Side-chain changes in a minibinder against a Streptomyces DUF2087 domain-containing protein

Target sequence: METHPALEALADPARLRLFARLVLGERIENAPRAQLVPLLHAGLVRRDGDGTLRARPSAFRTPGAEASGRLPAWVPPHLAGHFRAGRLGSVPAKQRTRAELLTRLAEAEFRPGRAYTEDEVSETLARYTGDPSALRRYCVEYRVLTRERDGSGYRLGEAGTRAAYASSVA

Starting binder sequence: SGADADRAAFELMRRIRRAKSPAELRAFLQSPEAQSLVARQRDAIESDPNVSLRVRLSVALYDEIMAIIRANQ

In silico complex, binder last:
């Protein structure tokens, strides 16, 4: 059974209060280390380059969609075997099948022409996996997502764009 | 029901995650929609002491945020 680090970090009243203040945009300069360190380790809080603490909404993900157990509607029968309880259990071993799965996932979840932050991508992919960073890297490797040159975000790549576009006009 | 409370907690936490600004978050949390989501979770907490950690933390986070908002009014 997986433990959700964010829920454990927030189970402490003082840490919950600190997080709530940051979510509301309060500037906090001298947070107690005992409260701050667990929030940083769980990914709920990030320290920006200027030292400013910022709440990270994407790190406060829940496994609700994963708990449903239902296959996403876009999954065709020949790819269903890669899912367990509505989550992606494994990426296909064959490159062609893997490319198809990643393309269909990206087509279903991202819109052509829109830029997404890394947090937005991670939140979306967390519906399918406990390791959204790994899945995001697969999506970039297979060109279904493209990283912006300055590292600020992502957008649907050529492969995903073509599939999504064809789906919307059909 | 407990399943309804879990769905309400998930939706409330999702809206908190997706808010684009503190102003947008404040507007949502003060809305009838947010109040309805919280009410369903409180009802489950009051009727079942073994409700999920997600439900308890969702309500607790809402309460802390609203306490801060009210203190600043």
């Amino acid at each position: 059974m997986e433990t959700h680090p964010a829920l454990e970090a927030l189970a402490d009243p003082a840490r919950l209060r600190l997080f709530a203040r940051l979510v509301l945009g309060e500037r906090i300069e001298n947070a107690p280390r005992a409260q701050l360190v667990p929030l940083l380790h769980a990914g709920l809080v990030r320290r920006d380059g200027d030292g400013t603490l910022r709440a990270r909404p994407s790190a406060f993900r829940t496994p609700g969609a994963e708990a449903s157990g239902r296959l996403p509607a876009w999954v065709p029968p020949h790819l269903a075997g890669h899912f367990r309880a509505g989550r992606l259990g494994s990426v296909p071993a064959k490159q062609r099948t893997r490319a198809e799965l990643l393309t269909r996932l990206a087509e279903a979840e991202f819109r052509p022409g829109r830029a997404y932050t890394e947090d937005e991508v991670s939140e979306t992919l967390a519906r399918y996996t406990g390791d959204p960073s790994a899945l995001r890297r697969y999506c970039v490797e297979y060109r279904v997502l493209t990283r912006e040159r300055d590292g600020s975000g992502y957008r649907l790549g050529e492969a995903g764009t073509r599939a999504a576009y064809a789906s919307s006009v059909a | 029901s407990g399943a309804d409370a879990d769905r309400a907690a998930f939706e409330l936490m999702r809206r908190i995650r997706r808010a684009k600004s503190p102003a947008e978050l404040r507007a949502f949390l003060q809305s009838p929609e947010a109040q309805s989501l919280v009410a369903r979770q409180r009802d489950a907490i009051e009727s079942d002491p073994n409700v999920s950690l997600r439900v308890r933390l969702s309500v607790a986070l809402y309460d802390e945020i609203m306490a801060i908002i009210r203190a600043n009014q």

The site on the target was mostly helical. It combined hydrophobic surface around Leu7 and Leu10, a stretch from Leu16 to Leu24, and a patch formed by Pro57, Ser58, Phe60 and the loop residue Arg61. The 73-residue binder laid helix 4 across the site, with helix 2 near target Val23 and Leu24 and helix 1 beside the Phe60 patch.

Every structure and binding effect described here was computed, not measured. Each trial was made on, and compared with, the best design so far, called the parent sequence. All changes were to the binder.

Trial 1 looked at p.Ile65Leu with p.Ile68Phe, and the prediction was reduced binding. Binder Leu65 kept its contacts with target Ala20 and Leu24 and added Val23. Binder Phe68 stayed on target Arg21 and Leu24 but traded Ala20 for Glu26. The binder shifted, and its Arg17 lost a salt bridge to target Glu123. The ring may have fitted poorly over target Ala20, but neither change was tested alone.

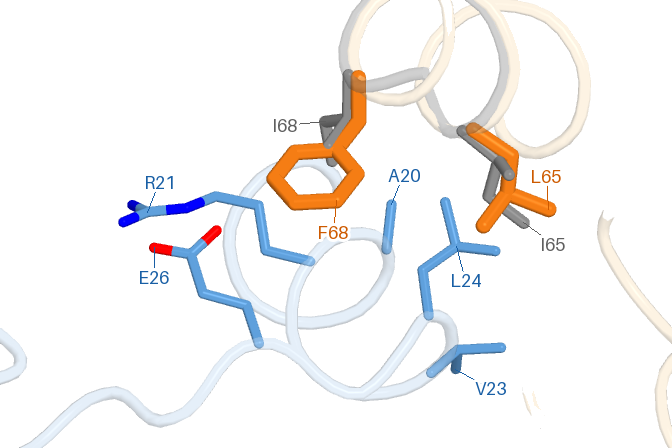
Changes p.Ile65Leu and p.Ile68Phe (old side chains gray, new orange) near target Ala20, Arg21, Val23, Leu24 and Glu26 (blue), with the old binder laid onto the new pose. Each close-up shows one of several predicted models, with close polar atoms joined by dashes; a bond that most other predictions lack is treated as absent in the text.

When p.Arg17Gln and p.Leu61Trp were introduced in trial 2, the computed verdict was severe impairment. Binder Arg17 had touched target Pro57, Ser58, Arg61 and Glu123, while binder Leu61 had sat among target Leu16, Phe19, Ala20 and Phe60. The variant could not be placed reliably, so its contacts were unknown. Tryptophan may have been too bulky for that hollow, although the glutamine could have contributed.

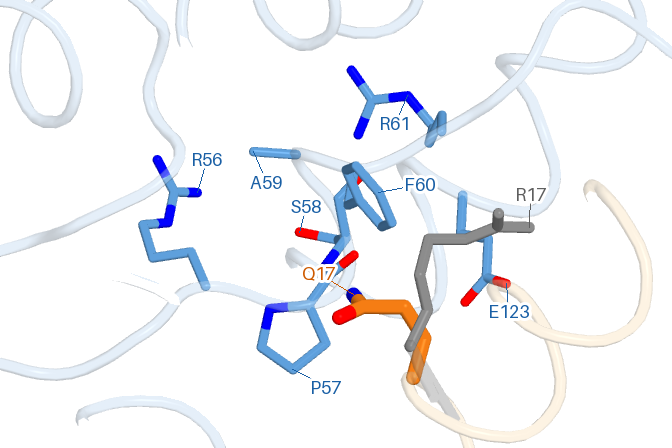
Change p.Arg17Gln near target Pro57, Ser58, Arg61 and Glu123, with the variant laid onto the parent's pose.

In the p.Leu25Phe variant of trial 3, the binder's predicted hold was weaker. On helix 2, Leu25 had rested against target Val23, and phenylalanine reached Leu24 as well. Meanwhile, binder Arg17 lost contact with target Arg61. Touching more of the target locally was evidently no guarantee of a better fit.

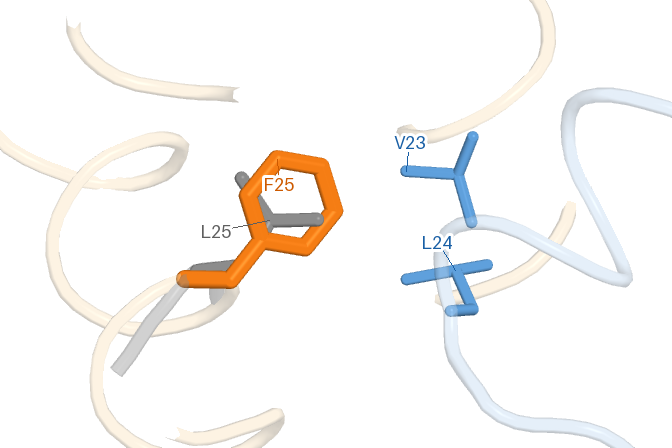
Change p.Leu25Phe beside target Val23 and Leu24, with the old binder laid onto the new pose.

Trial 4 examined p.Arg17Lys with p.Glu64Asp, and predicted binding stayed about the same. Binder Lys17 kept target Pro57 but lost the Glu123 salt bridge and lay near the like-charged Arg61. On helix 4, the shorter Asp64 gave up a salt bridge to target Arg17 and only grazed the surface. The binder shifted, bringing its Leu25 onto target Leu24 and its Arg54 onto target Leu7 and Phe60, which may have offset the losses. The starting design remained the parent sequence.

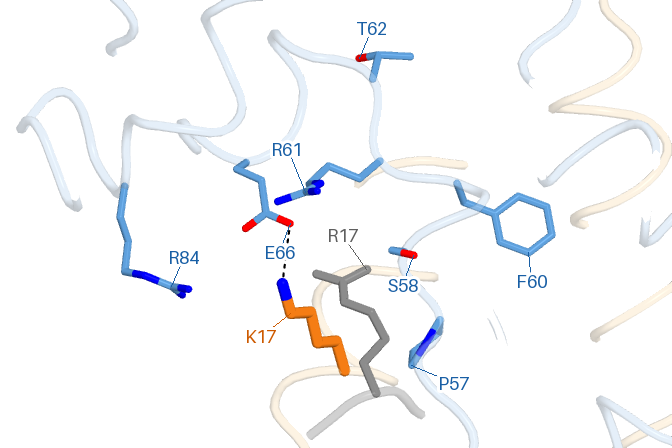
Change p.Arg17Lys near target Pro57, Ser58, Phe60 and Arg61.

With p.Phe10Asp and p.Ile65Leu introduced in trial 5, the predicted verdict was a large improvement. Position 10, on helix 1, made no consistent target contact before or after. Binder Leu65 again added target Val23 to Ala20 and Leu24. As the pose shifted, binder Leu25 gained target Leu24 and binder Arg54 gained target Leu7, while the salt bridge to target Glu123 disappeared. Broader hydrophobic packing was a plausible cause, but the credit could not be divided. Both changes were carried forward.

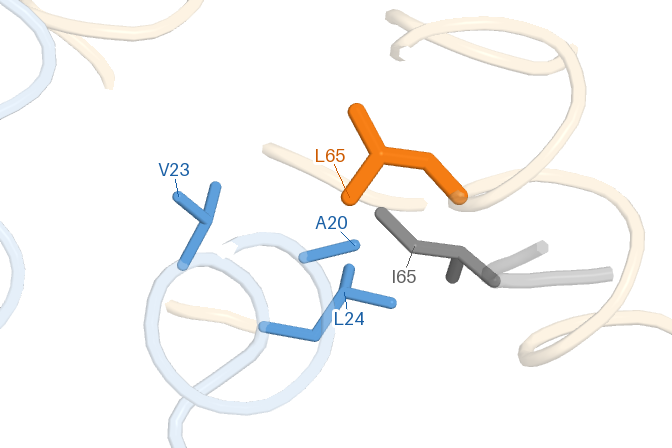
Change p.Ile65Leu against target Ala20, Val23 and Leu24.

In trial 6, the variant with p.Leu29Phe and p.Leu57Glu had a far weaker modelled hold. Binder Phe29 packed against target Leu24, which the leucine had only brushed, but binder Leu25 lost that contact. On helix 4, Glu57 kept target Leu7 and Leu10 and added Phe60. A carboxylate among such nonpolar groups gives up water without gaining a partner, a likely cost, though crowding on helix 2 may also have mattered.

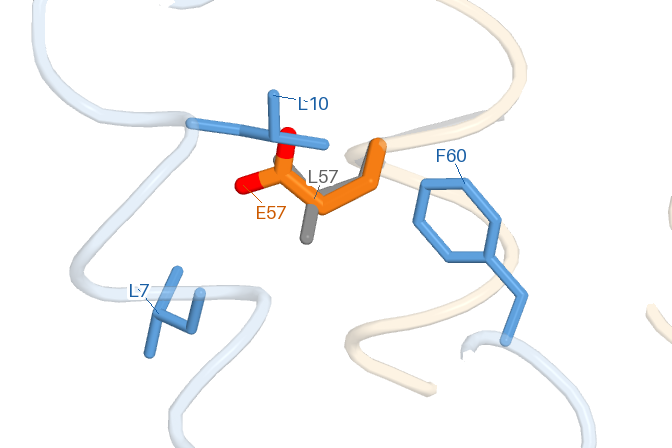
Change p.Leu57Glu among target Leu7, Leu10 and Phe60, with the old binder laid onto the new pose.

Trial 7 looked at p.Met13Ile with p.Ile68Gln, and the prediction was greatly reduced binding. Binder residue 13 still met target Phe60. Binder Gln68 retained target Ala20, Arg21 and Leu24 and hydrogen-bonded to the Arg21 backbone. Binder Arg26 gained a hydrogen bond to the backbone of target Leu24, while binder Arg17 left target Arg61. The new bonds perhaps failed to repay the loss of a hydrophobic side chain at 68, but the branched isoleucine at 13 could also have been responsible.

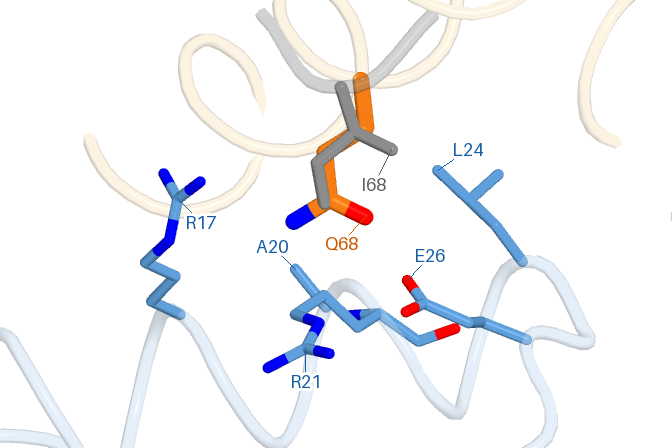
Change p.Ile68Gln near target Ala20, Arg21 and Leu24.

When trial 8 introduced p.Arg17Lys and p.Ile68Asn, the computed verdict was impairment. Binder residue 17 moved from target Pro57 and Arg61 to Ser58, and binder Met13 picked up target Arg61. The small, polar Asn68 lost target Ala20 and Arg21, keeping only Leu24. Since lysine had been tolerated in trial 4, albeit in another setting, thinner packing at 68 seemed the likelier cause.

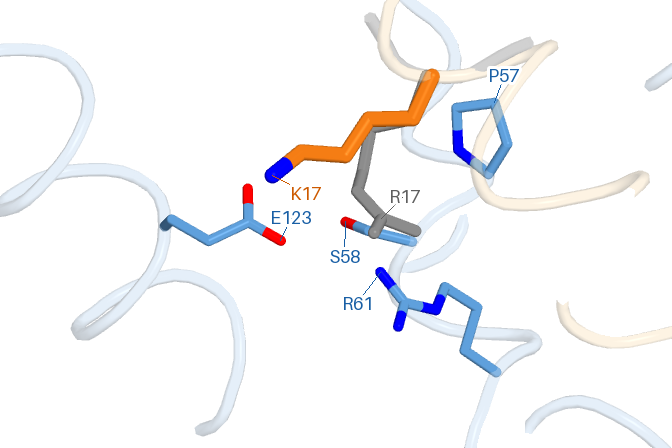
Change p.Arg17Lys near target Pro57, Ser58, Arg61 and Glu123.

In the p.Ser58Ala variant of trial 9, the predicted hold was essentially unchanged. The binder's Ser58, on helix 4, had only skimmed target Phe60, and alanine made no lasting contact. The pose moved and binder Ile16 left target Pro57, yet the hydroxyl appeared dispensable. The parent sequence was kept.

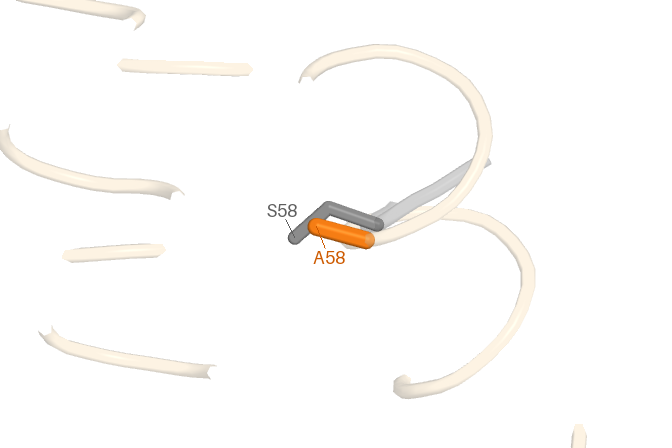
Change p.Ser58Ala, with the old binder laid onto the new pose and no target residue close enough to draw.

Trial 10 examined p.Leu25Trp, and predicted binding fell sharply. Tryptophan touched target Val23 and Leu24, as leucine had, while binder Leu57 lost target Leu10. Those contacts hardly explained so large a drop. Together with trial 3, however, the result suggested that an aromatic ring here disturbed the seating of the other helices.

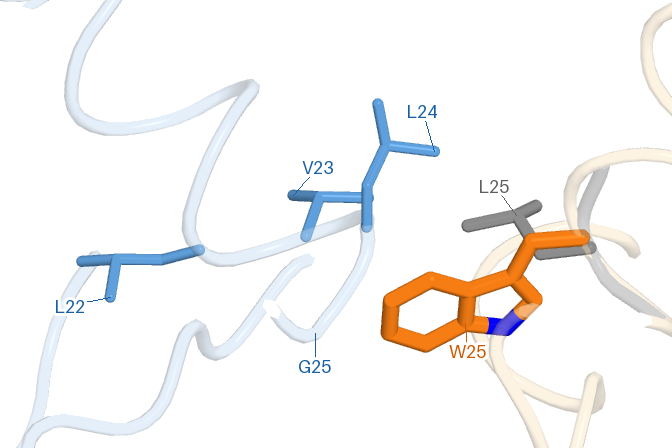
Change p.Leu25Trp beside target Val23 and Leu24, with the old binder laid onto the new pose.

Once p.Arg17Glu was introduced in trial 11, the modelled verdict was improvement. The binder's arginine had lain against target Pro57 and Arg61, putting positive charges side by side. Glutamate kept Pro57, formed a salt bridge with Arg61, and hydrogen-bonded to the side chain and backbone of target Ser58. Binder Met13 also gained target Arg61. Turning repulsion into attraction probably explained the gain, and the change joined the parent sequence.

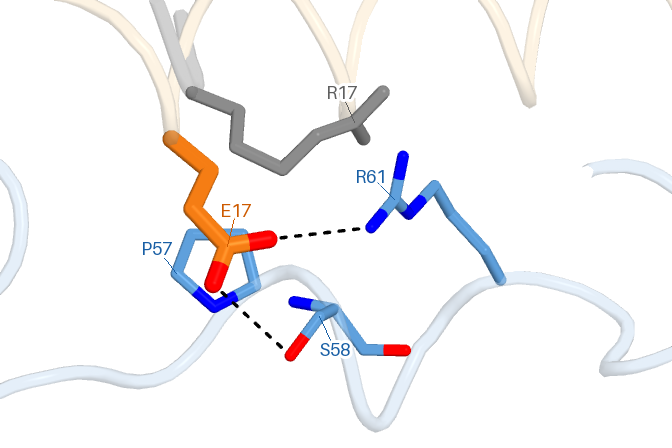
Change p.Arg17Glu with target Pro57, Ser58 and Arg61.

In trial 12, the variant carrying p.Leu61Tyr and p.Ile69Val was predicted to hold about as well as its parent. Binder Tyr61 added target Phe60 to Leu16, Phe19 and Ala20, and the smaller Val69 still reached target Leu24. Elsewhere, gains and losses seemed to balance: for example, binder Pro22 gained target Leu24, while binder Arg54 and Ser58 lost target Phe60. A ring could therefore be accommodated at 61, at least alongside Val69. Neither change was kept.

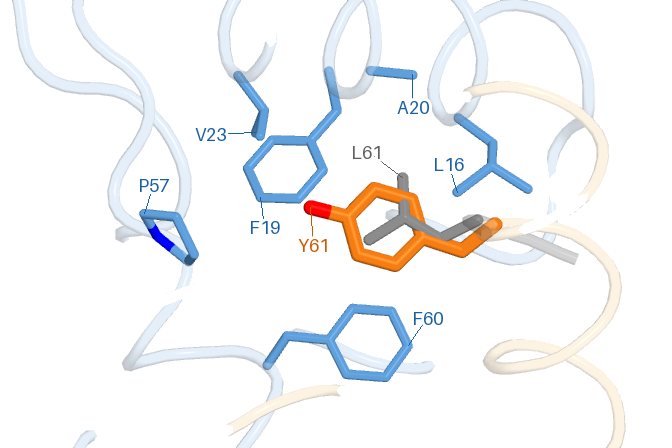
Change p.Leu61Tyr among target Leu16, Phe19, Ala20 and Phe60.

Trial 13 looked at p.Leu57Phe, and the prediction was reduced binding. Phenylalanine preserved the leucine's contacts with target Leu7, Leu10 and Phe60 and added Ala11, but binder Ser58 lost target Phe60. Hydrophobicity alone seemed insufficient here, and the flat ring probably matched the surface less well than leucine.

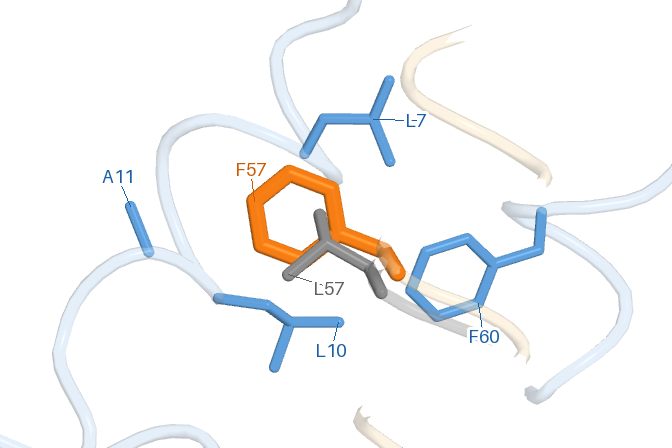
Change p.Leu57Phe among target Leu7, Leu10, Ala11 and Phe60.

When p.Ala9Val was introduced in trial 14, the computed verdict was improvement. Alanine, on helix 1, had made no steady contact, whereas valine reached target Phe60, apparently filling space beside the ring. Binder Arg54 gained a hydrogen bond to that residue's backbone, and binder Leu53 met target Glu8. These gains seemed to outweigh binder Asp6 approaching the like-charged target Glu2. The change was carried forward.

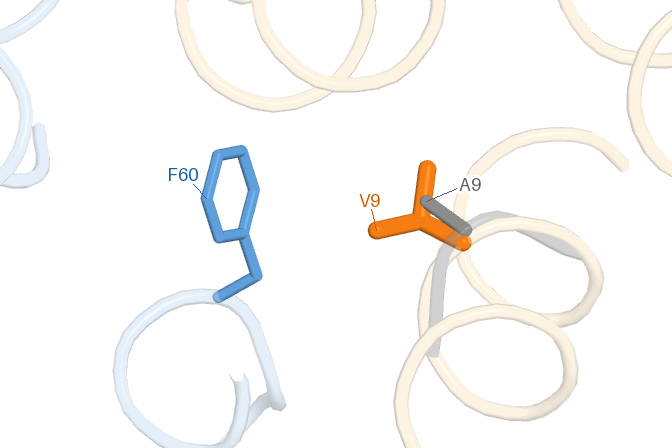
Change p.Ala9Val beside target Phe60, with the old binder laid onto the new pose.

In the p.Asp10Leu variant of trial 15, the expected hold was about the same. By then, binder Asp10 hydrogen-bonded to the backbone of target Thr62 and touched Ala65. Leucine leaned on target Arg61 instead, and binder Asp6 no longer lay close to target Glu2. The exchange looked roughly even, and the parent sequence stood.

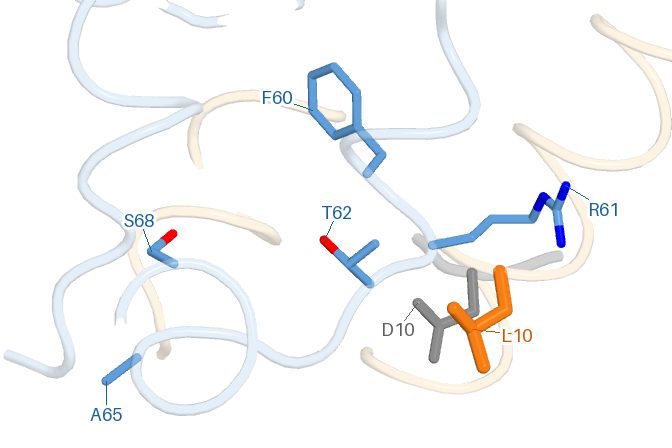
Change p.Asp10Leu near target Phe60, Arg61, Thr62 and Ala65.

The best design overall carried p.Ala9Val, p.Phe10Asp, p.Arg17Glu and p.Ile65Leu. It was predicted to bind far better than the start, with a confidently modelled interface.

Final binder sequence: SGADADRAVDELMRRIERAKSPAELRAFLQSPEAQSLVARQRDAIESDPNVSLRVRLSVALYDELMAIIRANQ

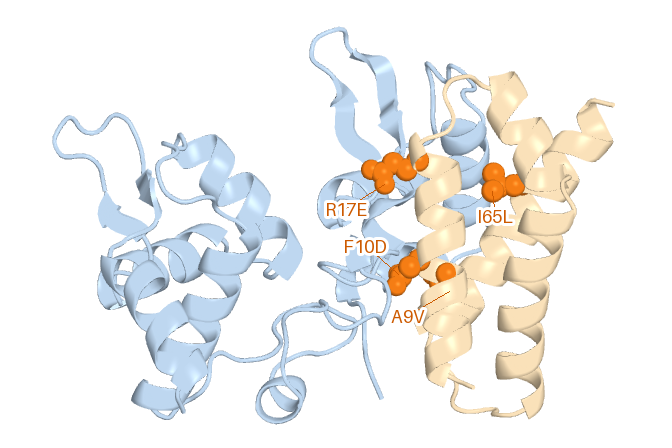
The final complex, with the target pale blue, the binder pale orange and the side chains that differ from the start as orange spheres.

Against this target, the predictions favored an aliphatic face on binder helix 4. That meant Leu57 against target Leu7, Leu10 and Phe60; Leu61 against target Leu16, Phe19 and Ala20; and Leu65, Ile68 and Ile69 along target Ala20 to Leu24, supported by binder Leu25 from helix 2. On helix 1, they favored Val9 and Met13 around target Phe60 and an acidic residue at 17 facing target Arg61. Binder Glu64 paired with target Arg17, although that bridge was lost without net cost in one paired change. Binder positions 10 and 58 tolerated leucine and alanine, respectively.

The predictions disfavored aromatic rings at binder positions 25 and 57. Less certainly, because the changes came in pairs, they also disfavored a charge at 57, tryptophan at 61, and polar or aromatic residues at 68. Overall, they favored moderately sized hydrophobic side chains and complementary charge over added bulk.